# Nanobody design against a Salmonella regulatory protein

The target is a regulatory protein from Salmonella enterica, possibly a single domain of it.

Target sequence: MGSKGANKSFDYNLIKILDAVILSGNAAMAAKKLGITPAAVSLALKRLQSYYPEELFSRGKGGLIPTAKAVDIHQNFSQVMKLVDDTFLCNSKKR

Starting nanobody (VHH), numbered sequentially: EVQLVESGGGVVQPGGSLRLSCVASRIGYRLSLIAWYRQTPGNQRDWLATITLASVSYYADSVKGRFTVSRDNAKNTVYLQMNSLRPEDTALYYCRDVRYNYWGQGTLVTVSS

A model of the two together, with the target as the first chain:
Amino acid sequence: MGSKGANKSFDYNLIKILDAVILSGNAAMAAKKLGITPAAVSLALKRLQSYYPEELFSRGKGGLIPTAKAVDIHQNFSQVMKLVDDTFLCNSKKR
Amino acid sequence: EVQLVESGGGVVQPGGSLRLSCVASRIGYRLSLIAWYRQTPGNQRDWLATITLASVSYYADSVKGRFTVSRDNAKNTVYLQMNSLRPEDTALYYCRDVRYNYWGQGTLVTVSS
Repeated sequence: MGSKGANKSFDYNLIKILDAVILSGNAAMAAKKLGITPAAVSLALKRLQSYYPEELFSRGKGGLIPTAKAVDIHQNFSQVMKLVDDTFLCNSKKR
Repeated sequence: EVQLVESGGGVVQPGGSLRLSCVASRIGYRLSLIAWYRQTPGNQRDWLATITLASVSYYADSVKGRFTVSRDNAKNTVYLQMNSLRPEDTALYYCRDVRYNYWGQGTLVTVSS
């Protein structure tokens, strides 16, 4: 009886967390923008890392330094966030 | 439709410097999250540097300390300052607006004696 299905669902919150980290340059600022703890940001980045064999951030140097792979992943996530924002937040504000 | 336009490429001696510029083809389009890449024949594009709208910057290990990305939001321009150039830096250099996935056509940098 192996683990299945549930762990293969992508957690869409990881999209927001990666975006906040990339745009702000550190976990503390990302956590502040998102209203969560820096520890929660770090855990979420670790979960995101588990989907990819390539390192997403450099270790042991000055905090969160994204690799080329992380930049590429973020590009796709950024487009998704733009579509969500355009559909949801713009419609909400047009009332 | 928006294209990005790189400029500033050329031929330079090892140890030399160049500054690349990235602008948008459409007046009124504001550059946002901009990344620089380079490509040599037969290879994939290599990410070099990214700069956010708030001027937070990131660098690939291969160029850290030698390349600097910057932006002038009043001129709607992003720059890549390349110092201590090596023959291995010879490539076609691209900028990309990451959020909208717009690319430039590239500017060629050749480092040779």

The site is mostly helical, spanning target residues D19 to G25 and P66 to K82, with K33 nearby. All structures and binding effects here are predictions, not measurements. Each round makes substitutions in the nanobody and compares the result with the reference, the best design so far.

## Round 1: T50M

T50, in CDR2, only grazes target V71. In silico, the T50M variant's affinity improves greatly over the starting design. Methionine packs against V71, while binder Y58 loses contact with target G25. The longer, nonpolar side chain probably fills space that threonine leaves open. T50M enters the reference.

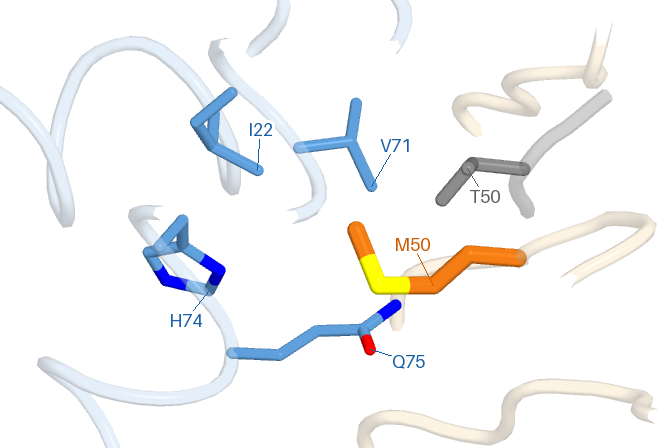
T50M beside target I22, V71, H74 and Q75, with the old side chain gray, the new one orange and target residues blue. Only one of the repeated predictions is pictured each time, with dashes for its possible hydrogen bonds; the text goes by what most predictions agree on, which may be fewer bonds.

## Round 2: A54E

A54, in CDR2, brushes target L23. Under A54E, predicted affinity holds about steady. Glutamate skims target L23 and K33 without forming a salt bridge, which may explain the indifference. The reference stays.

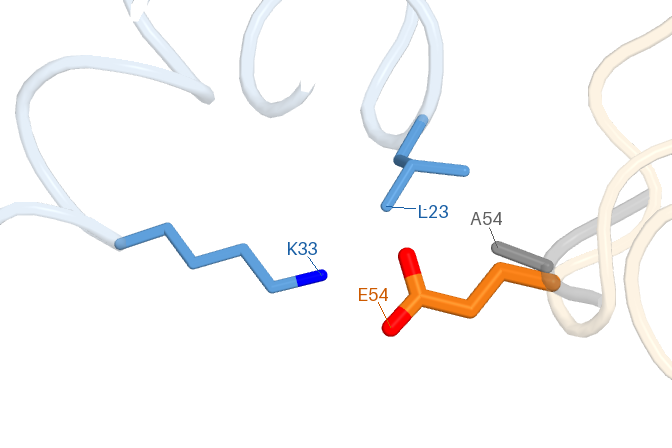
A54E with target L23 and K33.

## Round 3: Y58N+R99K+Y100K+N101L

Y58, in CDR2, hydrogen-bonds to the backbone of target I22 and packs against I22, P66 and V71. In CDR3, R99 forms a salt bridge with target D19, while Y100 and N101 rest on target K82 and Q79.

When you put these substitutions into the binder, predicted affinity falls sharply. No reliable pose emerges, so the blame cannot be divided, and none is kept.

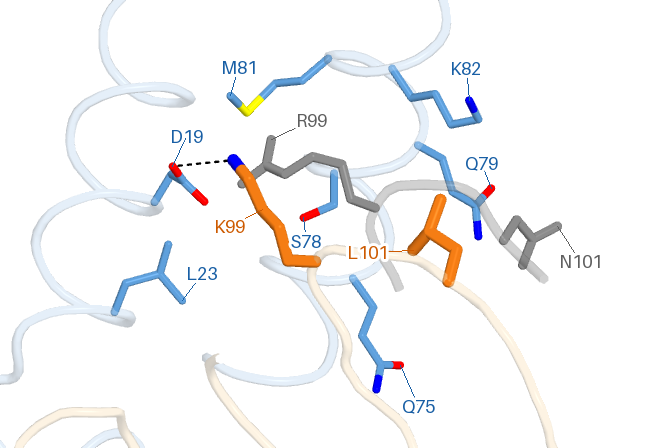
R99K and N101L near target D19, S78, Q79 and K82.

## Round 4: V98Y

V98, in CDR3, packs against target Q75. Modelled binding after V98Y is far worse than that of the reference. The complex has no dependable pose; perhaps the larger ring is hard to accommodate with the loops as they stand. Valine stays.

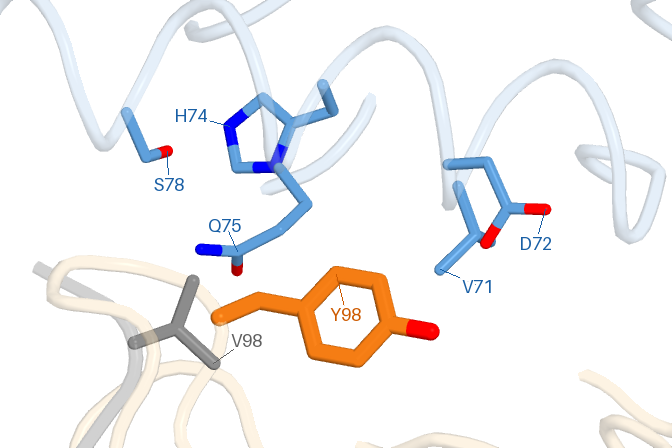
V98Y with target H74, Q75 and S78.

## Round 5: G28T+M50T+S55G+Y100N

G28 (CDR1) and S55 (CDR2) have no stable target contact. M50 lies against target V71, and Y100 against target K82. In silico, this variant's affinity is on par with the reference, which is retained.

T28 and G55 remain off the interface, T50 merely skims target V71 and Q75, and N100 hydrogen-bonds to K82 as well as packing there. That bond may offset the loss of methionine, though no variant isolates it.

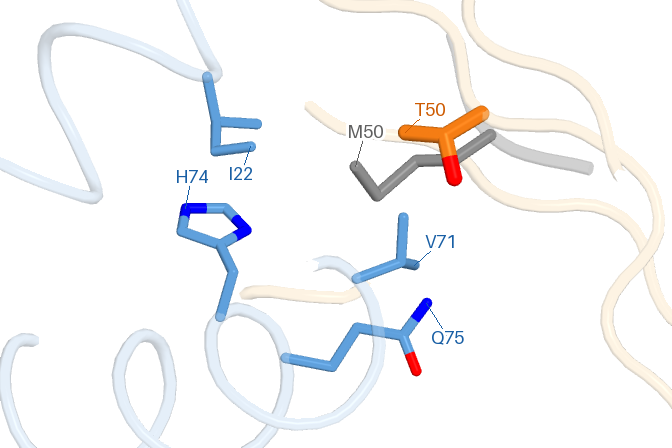
M50T with target I22, V71, H74 and Q75.

## Round 6: R99S

R99 pairs with target D19. Under R99S, predicted affinity drops steeply, and the pose becomes uncertain. Serine is short and uncharged, so this single substitution suggests that the salt bridge anchors the interface. Arginine stays.

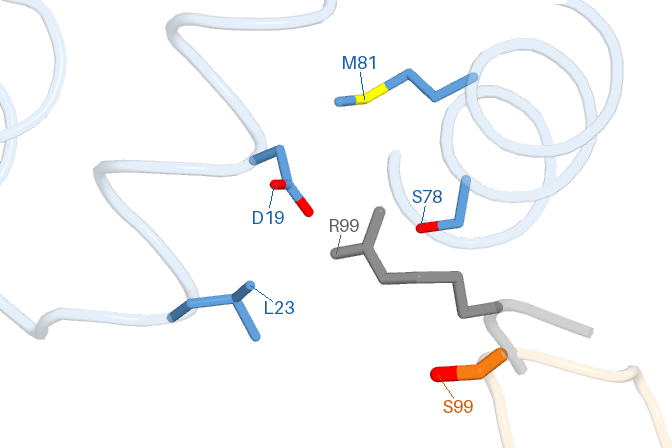
R99S with target D19, L23, S78 and M81.

## Round 7: G28T+V98Y

G28 is away from the interface, and V98 sits against target Q75. With both substitutions in the binder, computed affinity falls a long way, leaving no trustworthy pose. This resembles V98Y alone, with no rescue from T28. The pair is dropped.

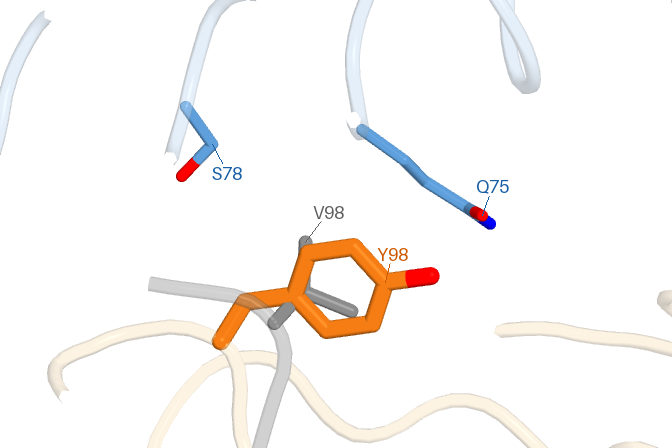
V98Y near target Q75 and S78, with the variant laid onto the earlier design's pose.

## Round 8: Y58F+R96Q+R99S+N101S

Y58 bonds to the target's I22 backbone. In CDR3, R96 hydrogen-bonds to target Q75, R99 pairs with target D19, and N101 packs on target Q79. Predicted binding after these substitutions is much worse than the reference's, with no credible pose. R99S alone could account for that, so little is learned about the others. All are discarded.

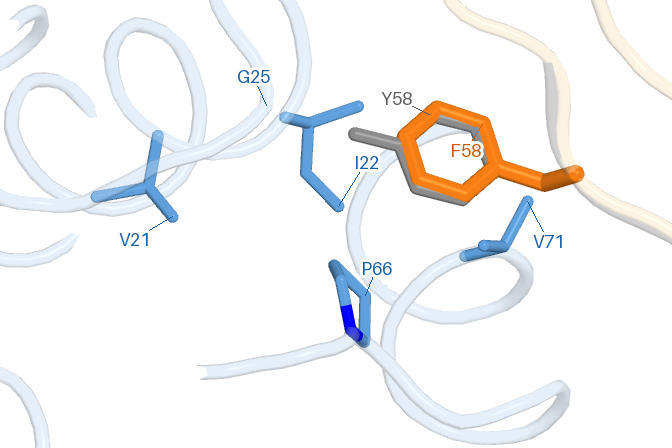
Y58F near target I22, P66 and V71, with the variant laid onto the earlier design's pose.

## Round 9: L53P+A54E+V98Y+Y100N

L53, in CDR2, has no lasting target contact, and A54 grazes target L23. V98 and Y100 lie on target Q75 and K82. In silico, this variant's affinity improves over the reference, and all four substitutions carry forward.

P53 brushes L23, E54 forms a salt bridge with target K33, and N100 packs on K82. Y98 hydrogen-bonds to target H74 and packs along H74, Q75 and S78. The tyrosine that was costly twice now fits, perhaps because proline reshapes CDR2 or the smaller N100 lets CDR3 settle. The gain belongs to the combination.

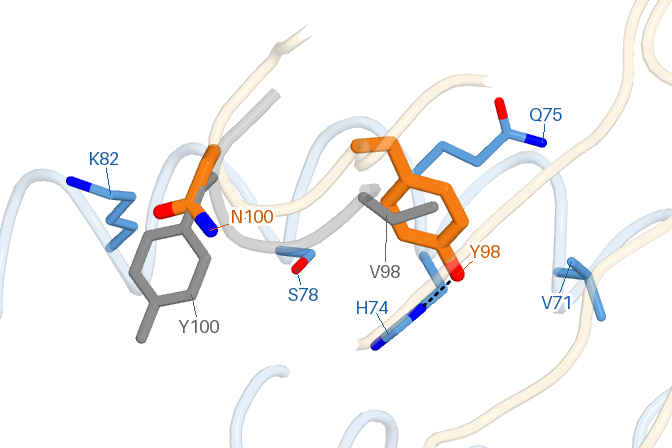
V98Y and Y100N with target H74, Q75, S78 and K82.

## Round 10: T52S+V56A+R99N+N101R

In CDR2, T52 packs on target L23, and V56 on target S24 and G25. R99 now hydrogen-bonds to target S78 besides pairing with D19, and N101 skims target Q79. Under these substitutions, modelled affinity goes far down, and no pose is convincing. Losing arginine 99 is the likely cause, though trimming CDR2 may contribute. The reference stands.

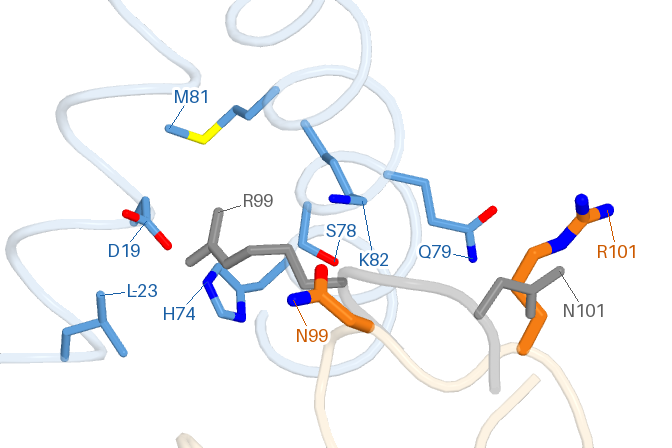
R99N and N101R near target D19, S78, Q79 and K82.

## Round 11: L33M+Y59S+R96I+N100S

L33 (CDR1) and N100 pack on target L23 and K82. Y59 (CDR2) grazes target A68, and R96 grazes target Q75 and Q79. When you make these substitutions, predicted affinity falls heavily, so none is kept.

M33 reaches L23 and target H74, but S59 loses contact, I96 only skims Q75, and S100 only skims K82. Binder Y37 and Y98 lose their hydrogen bonds to Q75 and H74. Some new packing appears, but apparently too little to replace those polar contacts.

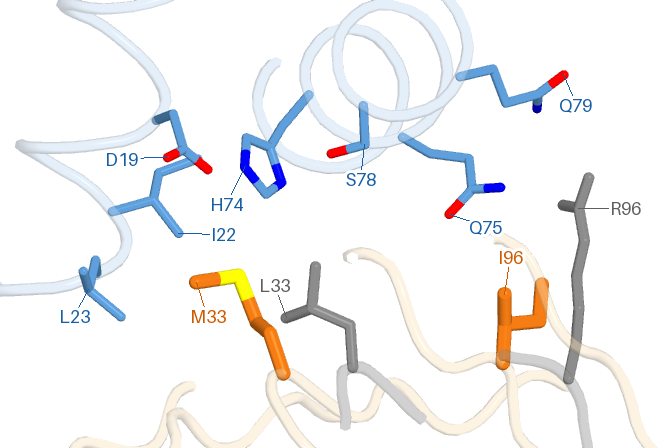
L33M and R96I near target L23, H74, Q75 and Q79.

## Round 12: E54D+N100G

E54 pairs with target K33, and N100 rests against target K82. Computed binding after E54D+N100G is far worse than that of the reference. Neither new residue holds a target contact, and binder Y98 loses its bond to target H74 and its packing on S78. Aspartate may be too short, and glycine may loosen CDR3; their effects are not separated. Both are rejected.

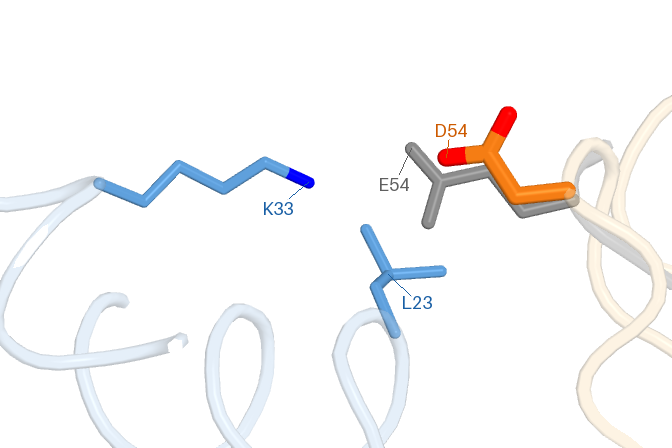
E54D with target L23 and K33.

## Round 13: S32E+I34V

Neither S32 nor I34, both in CDR1, keeps contact with the target. In silico, the S32E+I34V variant's affinity improves over the reference. The new residues also stay clear of the target, so contacts do not explain the gain; an effect on loop shape or overall charge is possible. Both join the reference.

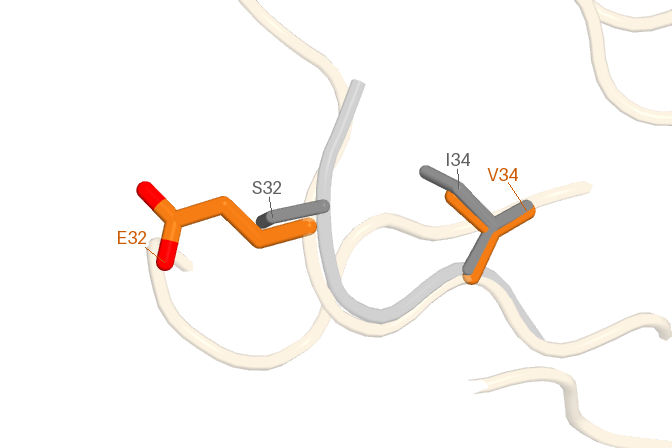
S32E and I34V, with no target residue close enough to draw.

## Round 14: L33W+P53L+Y58G+R99M

L33 now just brushes target L23, H74 and S78, and P53 brushes L23. Y58 holds target I22, P66 and V71, while R99 engages target D19 and S78. Under these substitutions, predicted affinity plunges, with no reliable pose. Stripping away both the ring at 58 and the charge at 99 probably removes too much. The reference is unchanged.

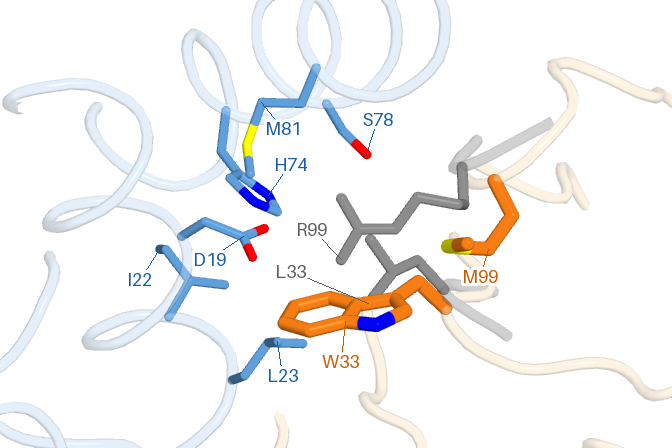
R99M and L33W near target D19, L23, H74 and S78, with the variant laid onto the earlier design's pose.

## Round 15: L33F

L33 lightly touches target L23, H74 and S78. When you put L33F into the binder, predicted affinity roughly holds. Phenylalanine packs on L23 and H74, and binder T52 and P53 gain contacts around target I22 and L23. The ring seems to fit, but the extra contacts bring no clear benefit. Leucine stays.

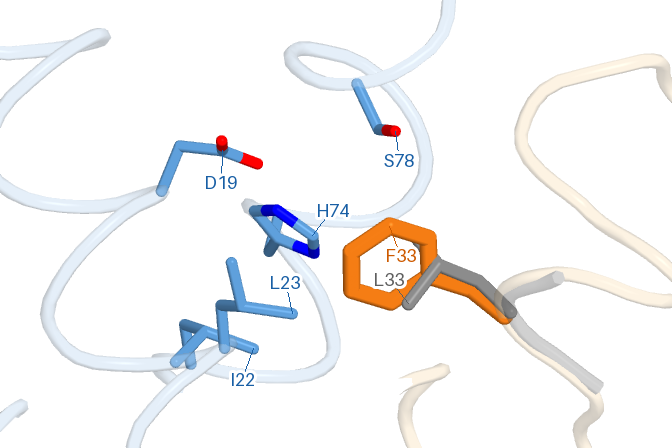
L33F with target I22, L23, H74 and S78.

## Round 16: T52A+E54D

T52 packs on target L23, while E54 now only grazes target L23 and K33. Modelled binding after T52A+E54D is much worse than the reference's, and the pose is unresolved. With E54 so loosely engaged, lost packing at 52 is plausible, though E54D also featured in an earlier decline. Neither is adopted.

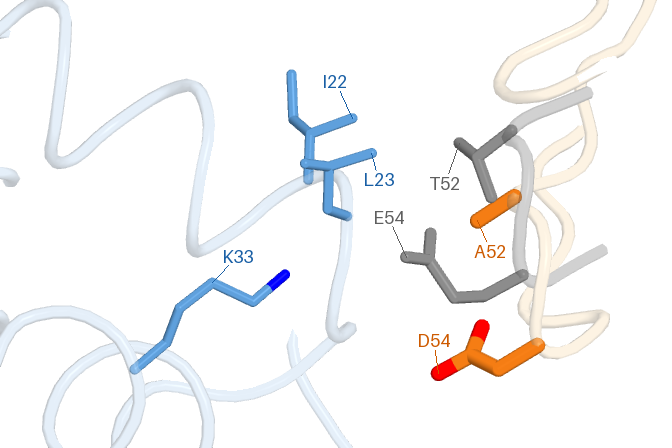
T52A and E54D near target I22, L23 and K33.

## Round 17: V56Y+R96N+R99K+N101L

V56 skims target I22 through G25. R96 bonds to target Q75, R99 engages target D19 and S78, and N101 lies on target Q79. In silico, this variant's affinity declines sharply, and it is set aside.

Y56 packs on target S24, N96 keeps the Q75 bond, and L101 keeps the Q79 packing. K99, however, leaves D19 and S78 and merely brushes target K82, suggesting that positive charge alone cannot replace arginine's reach and hydrogen-bonding geometry.

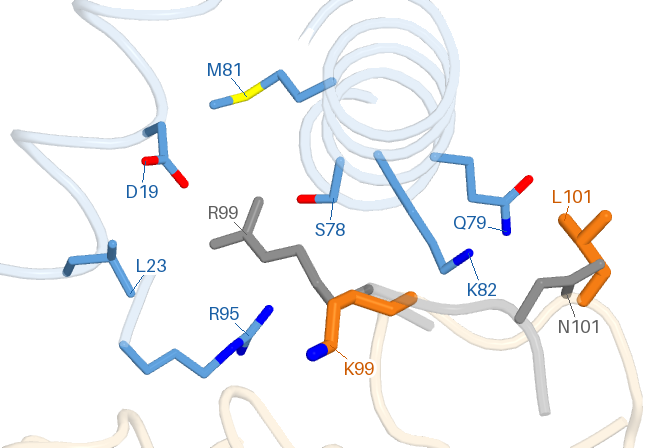
R99K and N101L near target D19, S78, Q79 and K82.

## Round 18: L33I+R99Q

L33 lightly contacts target L23, H74 and S78, and R99 bridges target D19 and S78. Under L33I+R99Q, predicted affinity goes far down. I33 packs on L23, but neutral Q99 only grazes S78 and target Q79. The missing salt bridge is again the likeliest cause, and the reference stays.

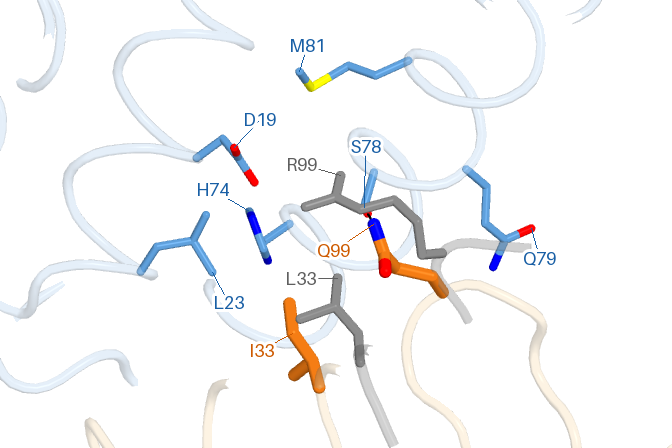
R99Q and L33I near target D19, L23, S78 and Q79.

## The final design

The best design is that of round 13, carrying S32E+I34V+T50M+L53P+A54E+V98Y+Y100N. Its interface is confidently modelled, and its predicted binding is far better than the starting design's.

Final sequence: EVQLVESGGGVVQPGGSLRLSCVASRIGYRLELVAWYRQTPGNQRDWLAMITPESVSYYADSVKGRFTVSRDNAKNTVYLQMNSLRPEDTALYYCRDYRNNYWGQGTLVTVSS

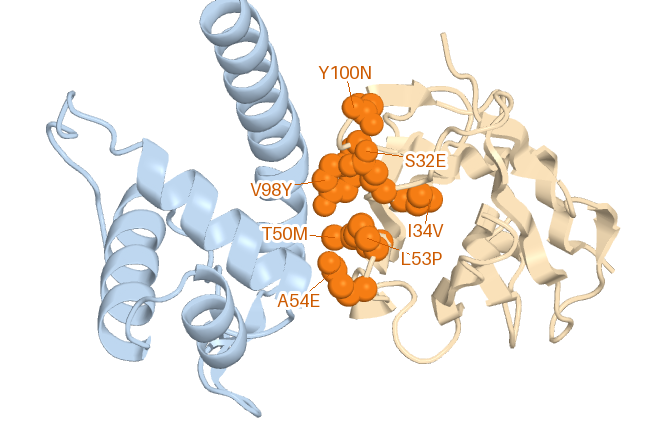
The final complex, target pale blue and binder pale orange, with side chains that differ from the start as orange spheres.

## What the target wants

The predictions favor arginine at binder position 99, facing target D19 and S78. Every variant replacing it fares far worse, although only serine is tested alone.

They also favor nonpolar packing around target V71, from binder M50, framework W47 and Y58, which also bonds to the target's I22 backbone. Binder T52 covers target L23. The polar stretch suits hydrogen-bonding side chains: binder Y37 and R96 meet target Q75, and Y98 meets target H74, while N100 and N101 rest on target K82 and Q79. Tyrosine at 98 is favored only alongside L53P+A54E+Y100N, and S32E+I34V helps without direct contact.

The predictions argue against replacing R99 or introducing Y98 alone. Less firmly, since these changes come only in combinations, they argue against shrinking the side chains at binder positions 52, 54 and 58, or going smaller than asparagine at 100.